Biochemist: The target is a DUF3168 domain-containing protein from Stappiaceae.

Target sequence: MSAEAEFQKLLVDTIKGNAGVMAIAAGCYDRPPKDPFKGKSAYVTLGSFEQLEDDADCISGFEFTQTLNVWSKAVGGVECKNLASLLRKLLHRADLSLTTDALVQLTVERVVTGKARDGITHQSVMTLSGQIEEVV

Starting minibinder: SSERAIRELKSFLEQIKSDPELYAVAQEFLNEVEAEGAPSDAFLHEIVRKLNDINEKLEDEFLKKRAVDVIRVAQRQLVLNTRAAAAQ

Computed backbone of the complex, before any changes:
């Protein structure tokens, strides 16, 4: 399993394993189903993963970003902001480990909350940043 | 090998003398590697937790990078411990 694939699995498992998050969110999806809300008002999706090609810091690994999207159709933006806040608490500098390579650090770099393109659904875009080192 | 970790930790300790809290945690880690070779997972997770707490408070970017460097050594050892357990 690639480091990217293992990280994605770890991230999803960590989010789905948190009772506070899952009390609000219907699910955490790579590809959302037709009805992602499933009778709730919020859900989480994985956004883009970007590996940074910069050899200035580390030759044996890579830095990356991973986007998370929080979606809420609740009235007002409070639910979306609360769910993003729970995710930040869960993930920012969390002590998480991969099995094949070292997850050196994971941070929540930015959270931007606004409206989705439909003008009704609230969206928080969370940018995670981290480093993975190849363990030879 | 523990030899690599020891060399790295000694180098980082020289660079972080200006921050006693960071220094103390890195020194604790070095002492454990020298004594045990491969510290336990429980010890390594505690080191990572302490370093993340320190890193959150640090303002100096140089020291923040050194804290991440010490975390890197601990996280690498966690992977090595997992591999060693799987080989048995």
């Amino acid at each position: 399993m690639s480091a990217e694939a293992e990280f994605q699995k770890l991230l999803v498992d960590t989010i789905k394993g948190n009772a506070g998050v899952m009390a609000i969110a219907a699910g955490c999806y790579d590809r959302p189903p037709k009805d992602p809300f499933k009778g709730k008002s919020a859900y989480v999706t994985l956004g883009s993963f970007e590996q940074l090609e910069d050899d200035a810091d580390c030759i044996s690994g890579f830095e990356f970003t991973q986007t998370l999207n929080v979606w809420s159709k609740a009235v007002g933006g409070v639910e979306c902001k609360n769910l993003a806040s729970l995710l930040r608490k869960l993930l920012h500098r969390a002590d998480l480990s991969l099995t094949t390579d070292a997850l050196v650090q994971l941070t929540v770099e930015r959270v931007v909350t606004g409206k989705a393109r439909d003008g009704i659904t609230h969206q928080s875009v969370m940018t995670l940043s981290g480093q993975i080192e190849e363990v030879v | 090998s523990s030899e690599r970790a020891i060399r790295e930790l000694k180098s980082f300790l020289e660079q972080i003398k200006s921050d006693p809290e960071l220094y103390a945690v890195a020194q604790e880690f070095l002492n454990e590697v020298e004594a045990e070779g491969a510290p336990s997972d429980a010890f390594l997770h505690e080191i990572v937790r302490k370093l993340n707490d320190i890193n959150e408070k640090l303002e100096d970017e140089f020291l923040k990078k050194r804290a991440v460097d010490v975390i890197r050594v601990a996280q690498r050892q966690l992977v090595l411990n997992t591999r060693a357990a799987a080989a048995q």

Structural biologist: Every structure and every effect on binding here is a computed prediction, not a measurement.

Biochemist: What does the first candidate, Asn52→Arg in the binder's helix 3, do?

Structural biologist: Predicted affinity decreases. Asn52 lies against target Arg93 and hydrogen-bonds to its backbone, whereas the arginine variant has no reliable placement. A long, positive side chain may sit poorly beside another arginine.

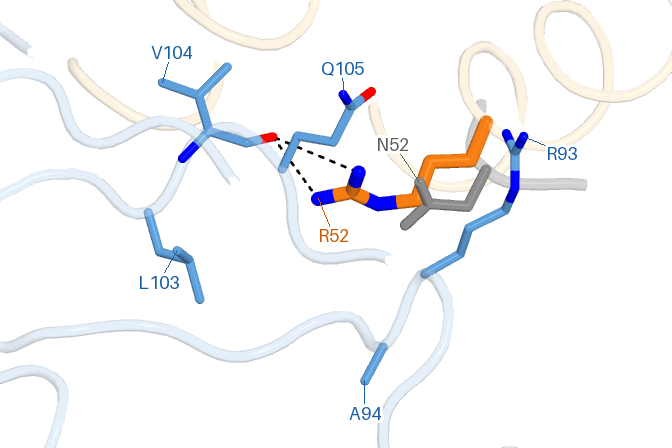
Binder Asn52→Arg near target Arg93, Val104 and Gln105, with the old side chain gray, the new one orange and target residues blue. Dashes in these pictures mark polar contacts in a single prediction; the text follows the consensus of the predictions, so the two can differ.

Biochemist: And His45→Thr, in the same helix?

Structural biologist: The modelled interaction gets much weaker. His45 rests on target Asp95 and hydrogen-bonds to it. With threonine the complex is uncertain, perhaps because the shorter side chain cannot reach the carboxylate.

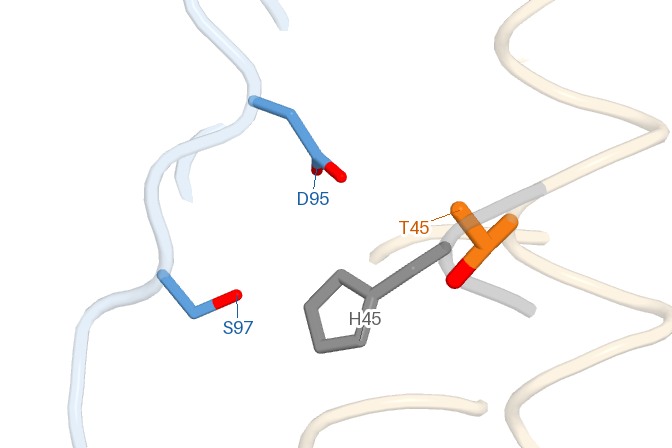
Binder His45→Thr with target Asp95 and Ser97.

Biochemist: What about Leu80→Trp, in helix 4?

Structural biologist: Predicted affinity is about unchanged. Tryptophan keeps leucine's contact with target Val135 and adds Val136, while binder Thr82 meets target Thr99. The extra contact brings no evident benefit, so leucine stays.

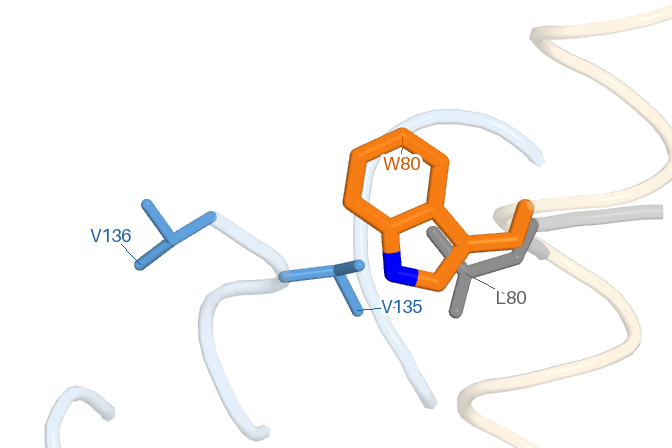
Binder Leu80→Trp with target Val135 and Val136.

Biochemist: How does Val68→Trp, also in helix 4, fare?

Structural biologist: It sharply decreases predicted affinity. Valine fits against target Gln105, and the variant finds no convincing pose. The large indole is probably too bulky there.

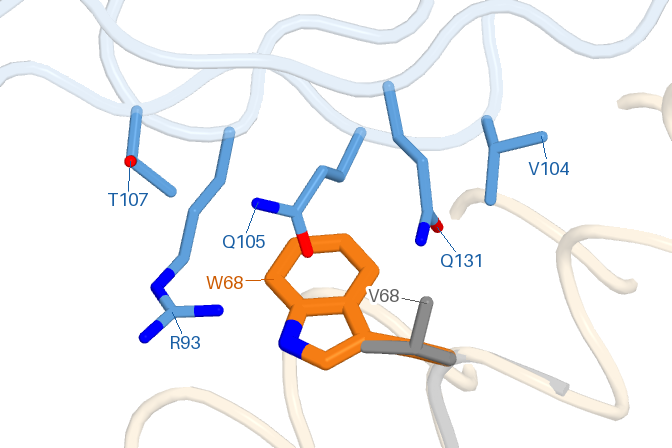
Binder Val68→Trp with target Arg93, Gln105 and Gln131.

Biochemist: And Arg72→Gln, one turn along?

Structural biologist: The modelled interaction becomes far weaker. Arg72 lies against target Val104 and Glu133, forming a salt bridge with the latter. The variant's placement is unsure, but neutral glutamine cannot supply that charge pairing, a likely cause.

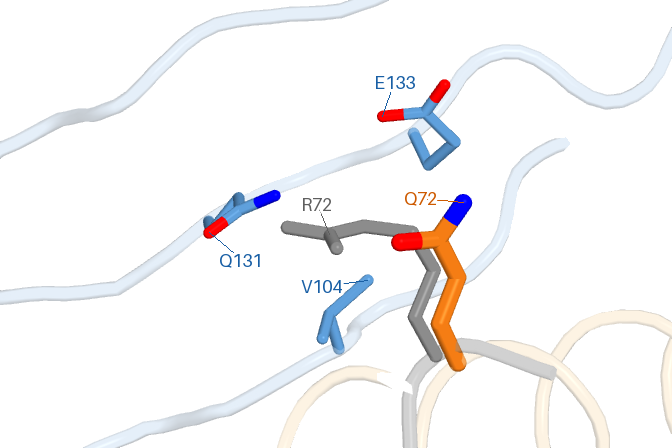
Binder Arg72→Gln with target Val104, Gln131 and Glu133.

Biochemist: What comes of Ala24→Arg, in helix 2?

Structural biologist: The modelled interaction holds level. Neither residue makes lasting contact with the target, and the swap is not kept.

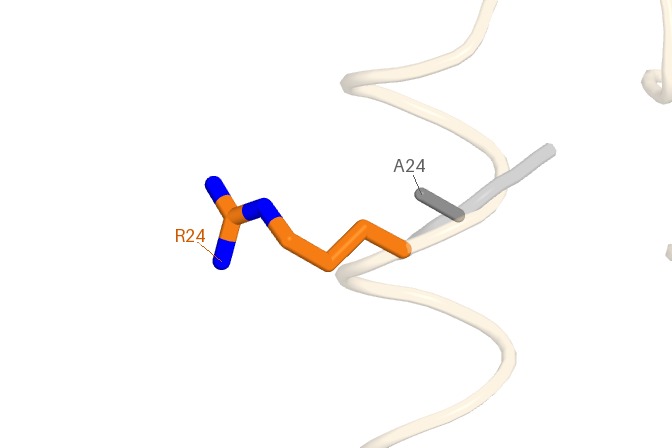
Binder Ala24→Arg, with no target residue near enough to draw.

Biochemist: What about Glu56→Tyr, in helix 3?

Structural biologist: Predicted affinity decreases steeply. Glu56 hydrogen-bonds to target His92 and forms a salt bridge with target Arg93. Tyrosine leaves the docking uncertain, plausibly because the negative charge is gone.

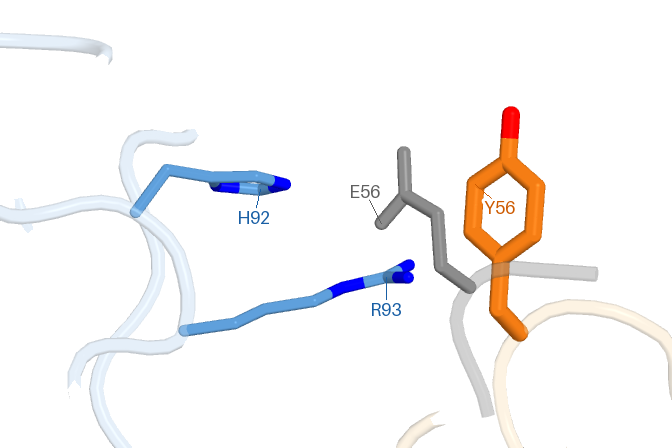
Binder Glu56→Tyr with target His92 and Arg93.

Biochemist: And Val79→Tyr, in helix 4?

Structural biologist: That gives a much weaker modelled interaction. Valine nestles among target Thr100, Asp101, Ala102 and Val135. No dependable complex emerges with tyrosine, which suggests the niche is too small for its ring.

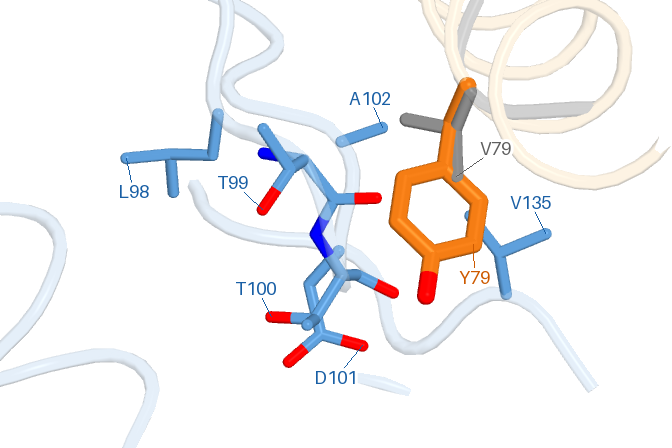
Binder Val79→Tyr, laid onto the parent's pose, with target Thr100, Asp101, Ala102 and Val135.

Biochemist: What does Asn55→Glu do in helix 3?

Structural biologist: Predicted affinity increases greatly, and this candidate becomes the parent sequence. Asparagine merely touches target Arg93; glutamate forms a salt bridge with it and hydrogen-bonds to target Gln105. Binder Asn52 also bonds to Gln105, and binder Glu56 and Ile71 settle against target Arg93 and Val104, respectively. Hydrogen bonds from binder Glu56 to target His92 and binder Gln75 to target Asp95 disappear, but the gains apparently outweigh them.

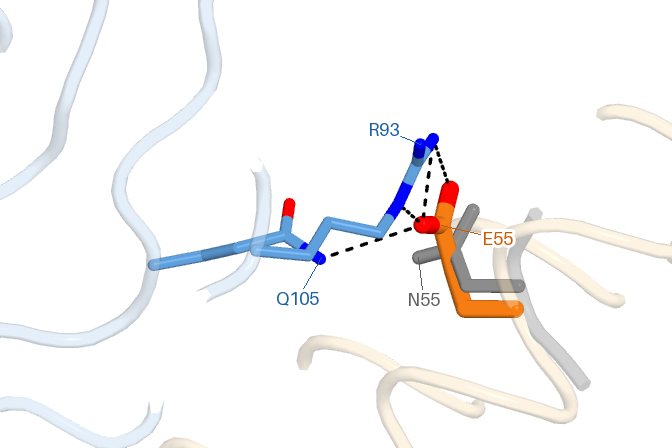
Binder Asn55→Glu with target Arg93 and Gln105.

Biochemist: How does Asn52→Arg fare on this parent sequence?

Structural biologist: The modelled interaction gets weaker. Arginine bonds to the backbone of target Val104 but gives up asparagine's contacts with target Arg93 and Gln105. Binder Gln75 also loses its hold on target Leu103, so the longer side chain may disturb its neighbours.

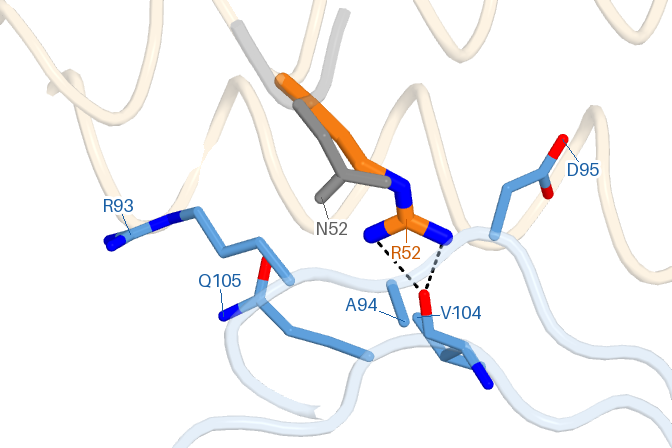
Binder Asn52→Arg with target Arg93, Val104 and Gln105.

Biochemist: And His45→Asn?

Structural biologist: There is a large decrease in predicted affinity, and no trustworthy pose. Asparagine, like threonine, can form hydrogen bonds, so histidine's fit against target Asp95 probably depends on its reach or ring shape too.

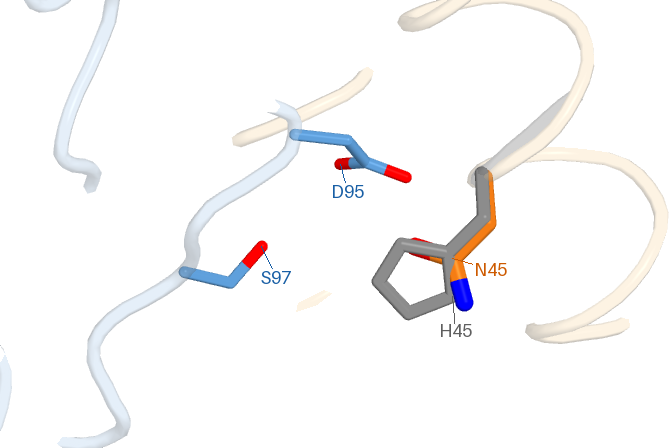
Binder His45→Asn, laid onto the parent's pose, with target Asp95 and Ser97.

Biochemist: What happens with Arg72→Ser?

Structural biologist: Predicted affinity decreases. Serine still touches target Val104, but a hydrogen bond replaces the salt bridge to target Glu133, and binder Arg4 loses its own bridge to that glutamate. Together with the glutamine swap, this points to a need for positive charge.

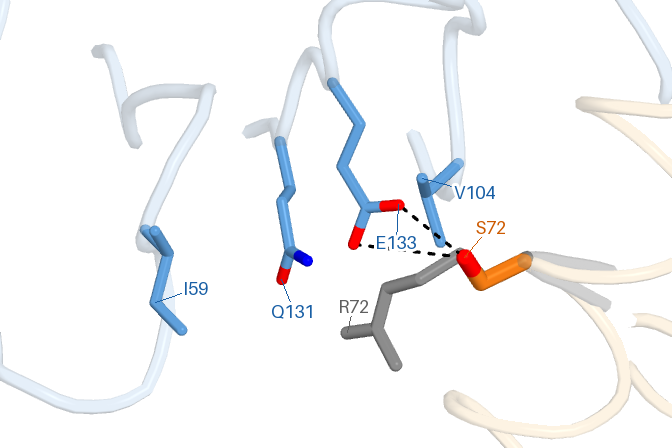
Binder Arg72→Ser with target Ile59, Val104 and Glu133.

Biochemist: What about Glu55→Gln?

Structural biologist: The modelled interaction gets much weaker. Glutamine hydrogen-bonds to target Arg93 and Gln105 but cannot form the salt bridge. Binder Glu56 also stops resting on Arg93, and binder Gln75 loses its bond to the backbone of target Leu103. Glutamine and glutamate are nearly the same shape, so charge is the likely difference.

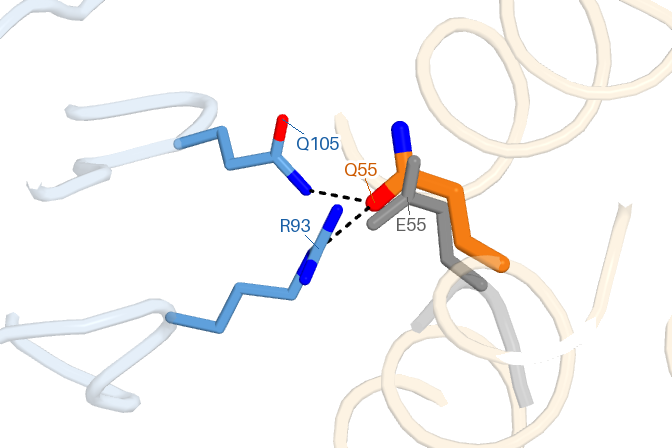
Binder Glu55→Gln with target Arg93 and Gln105.

Biochemist: And Gln75→Lys, in helix 4?

Structural biologist: The modelled interaction gets far stronger, so Lys75 joins Glu55 in the parent sequence. Like glutamine, lysine bonds to the backbones of target Leu96 and Leu103 and lies against Leu103 and Val104. It trades a hydrogen bond to target Ser97 for a salt bridge with target Asp95. That pairing probably explains the gain, even though binder Val79 loses touch with target Asp101.

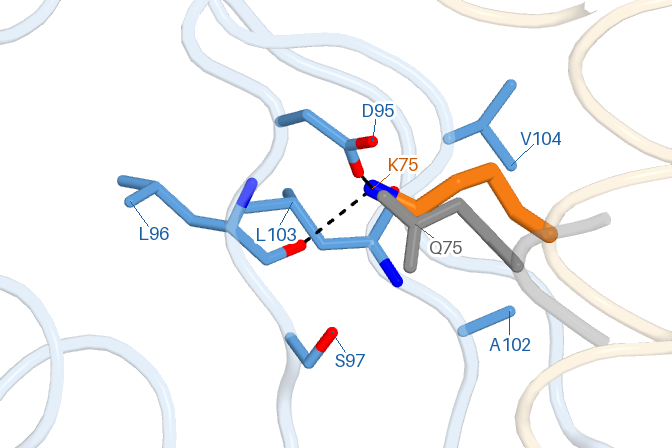
Binder Gln75→Lys with target Asp95, Leu96, Ser97 and Leu103.

Biochemist: How does Glu56→Phe turn out?

Structural biologist: Predicted affinity decreases greatly. Phenylalanine still leans on target Arg93, but the salt bridge is gone. As with tyrosine, an aromatic ring seems no substitute for the carboxylate.

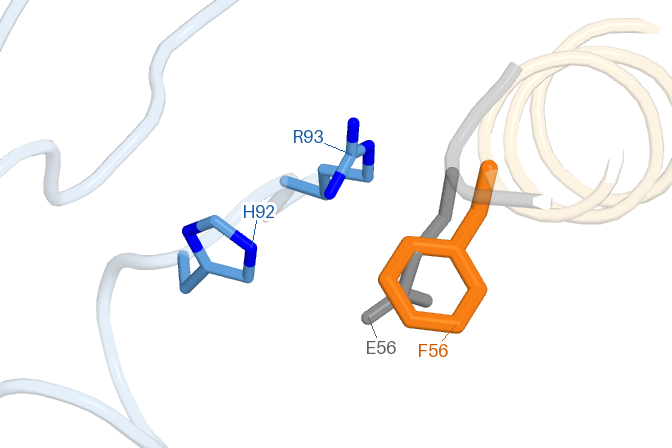
Binder Glu56→Phe with target His92 and Arg93.

Biochemist: What does Asn52→Gln do?

Structural biologist: It weakens the modelled interaction. Glutamine stays against target Arg93 and bonds to its backbone, but both this position and binder Glu55 lose their hydrogen bonds to target Gln105. One extra methylene may put that network out of register.

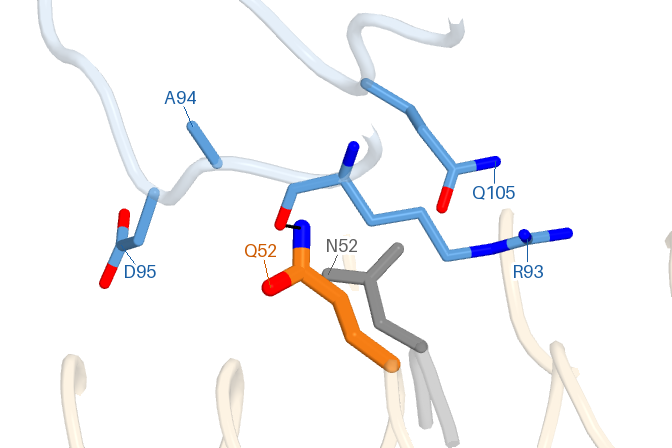
Binder Asn52→Gln with target Arg93 and Gln105.

Biochemist: And Arg76→His, in helix 4?

Structural biologist: Predicted affinity stays about the same, and the parent sequence keeps arginine. Histidine retains the contact with target Val135, and touches and hydrogen-bonds to target Glu133 in place of the salt bridge. Charge seems less important here than at binder position 72.

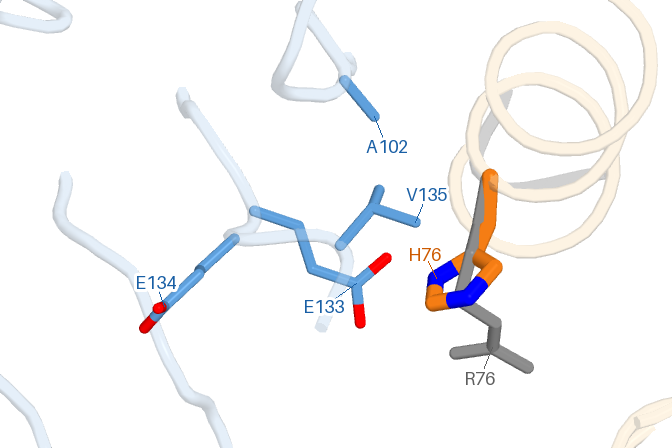
Binder Arg76→His with target Glu133 and Val135.

Biochemist: What about Lys64→Glu, in the same helix?

Structural biologist: The modelled interaction gets weaker. Lys64 sits near target Arg93, so reversing its charge might seem helpful. Yet glutamate makes no steady target contact, and binder Asn52 loses its bond to target Gln105. The contacts do not fully explain this result.

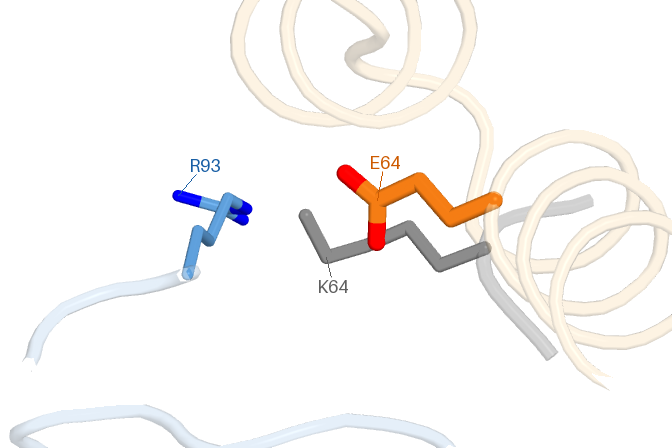
Binder Lys64→Glu with target Arg93.

Biochemist: Which design comes out best overall?

Structural biologist: The one carrying Asn55→Glu and Gln75→Lys. Its interface is confidently modelled, and its predicted affinity is far above that of the starting design.

Final sequence: SSERAIRELKSFLEQIKSDPELYAVAQEFLNEVEAEGAPSDAFLHEIVRKLNDIEEKLEDEFLKKRAVDVIRVAKRQLVLNTRAAAAQ

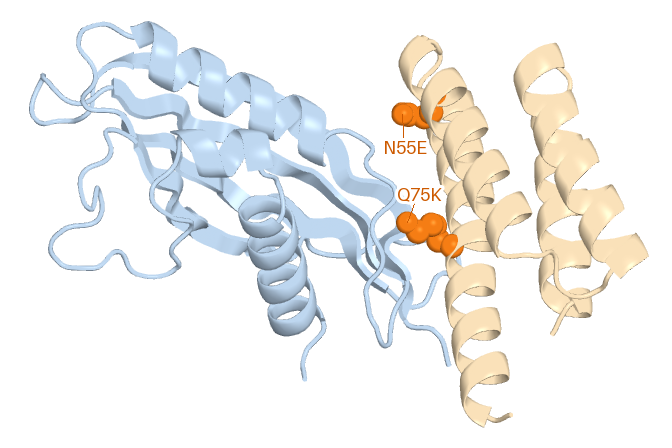
The whole final complex, with the target pale blue, the binder pale orange and the side chains from Asn55→Glu and Gln75→Lys as orange spheres.

Biochemist: So what does this target want from a binder?

Structural biologist: The predictions favor complementary charges along binder helices 3 and 4: glutamates at 55 and 56 for target Arg93, lysine at 75 for target Asp95 and the nearby backbone, and arginine at 72 for target Glu133. Around these, they favor histidine at 45 against target Asp95, asparagine at 52 for target Gln105, and compact valines at 68 and 79. Binder Arg4, Val48, Ile71 and Arg83 also touch the target, though no swap tests them.

Binder positions 24, 76 and 80 each tolerate the one alternative tried. The swaps to avoid are those that neutralize 55, 56 or 72, shorten 45, lengthen 52, put large aromatic rings at 68 or 79, or reverse the charge at 64.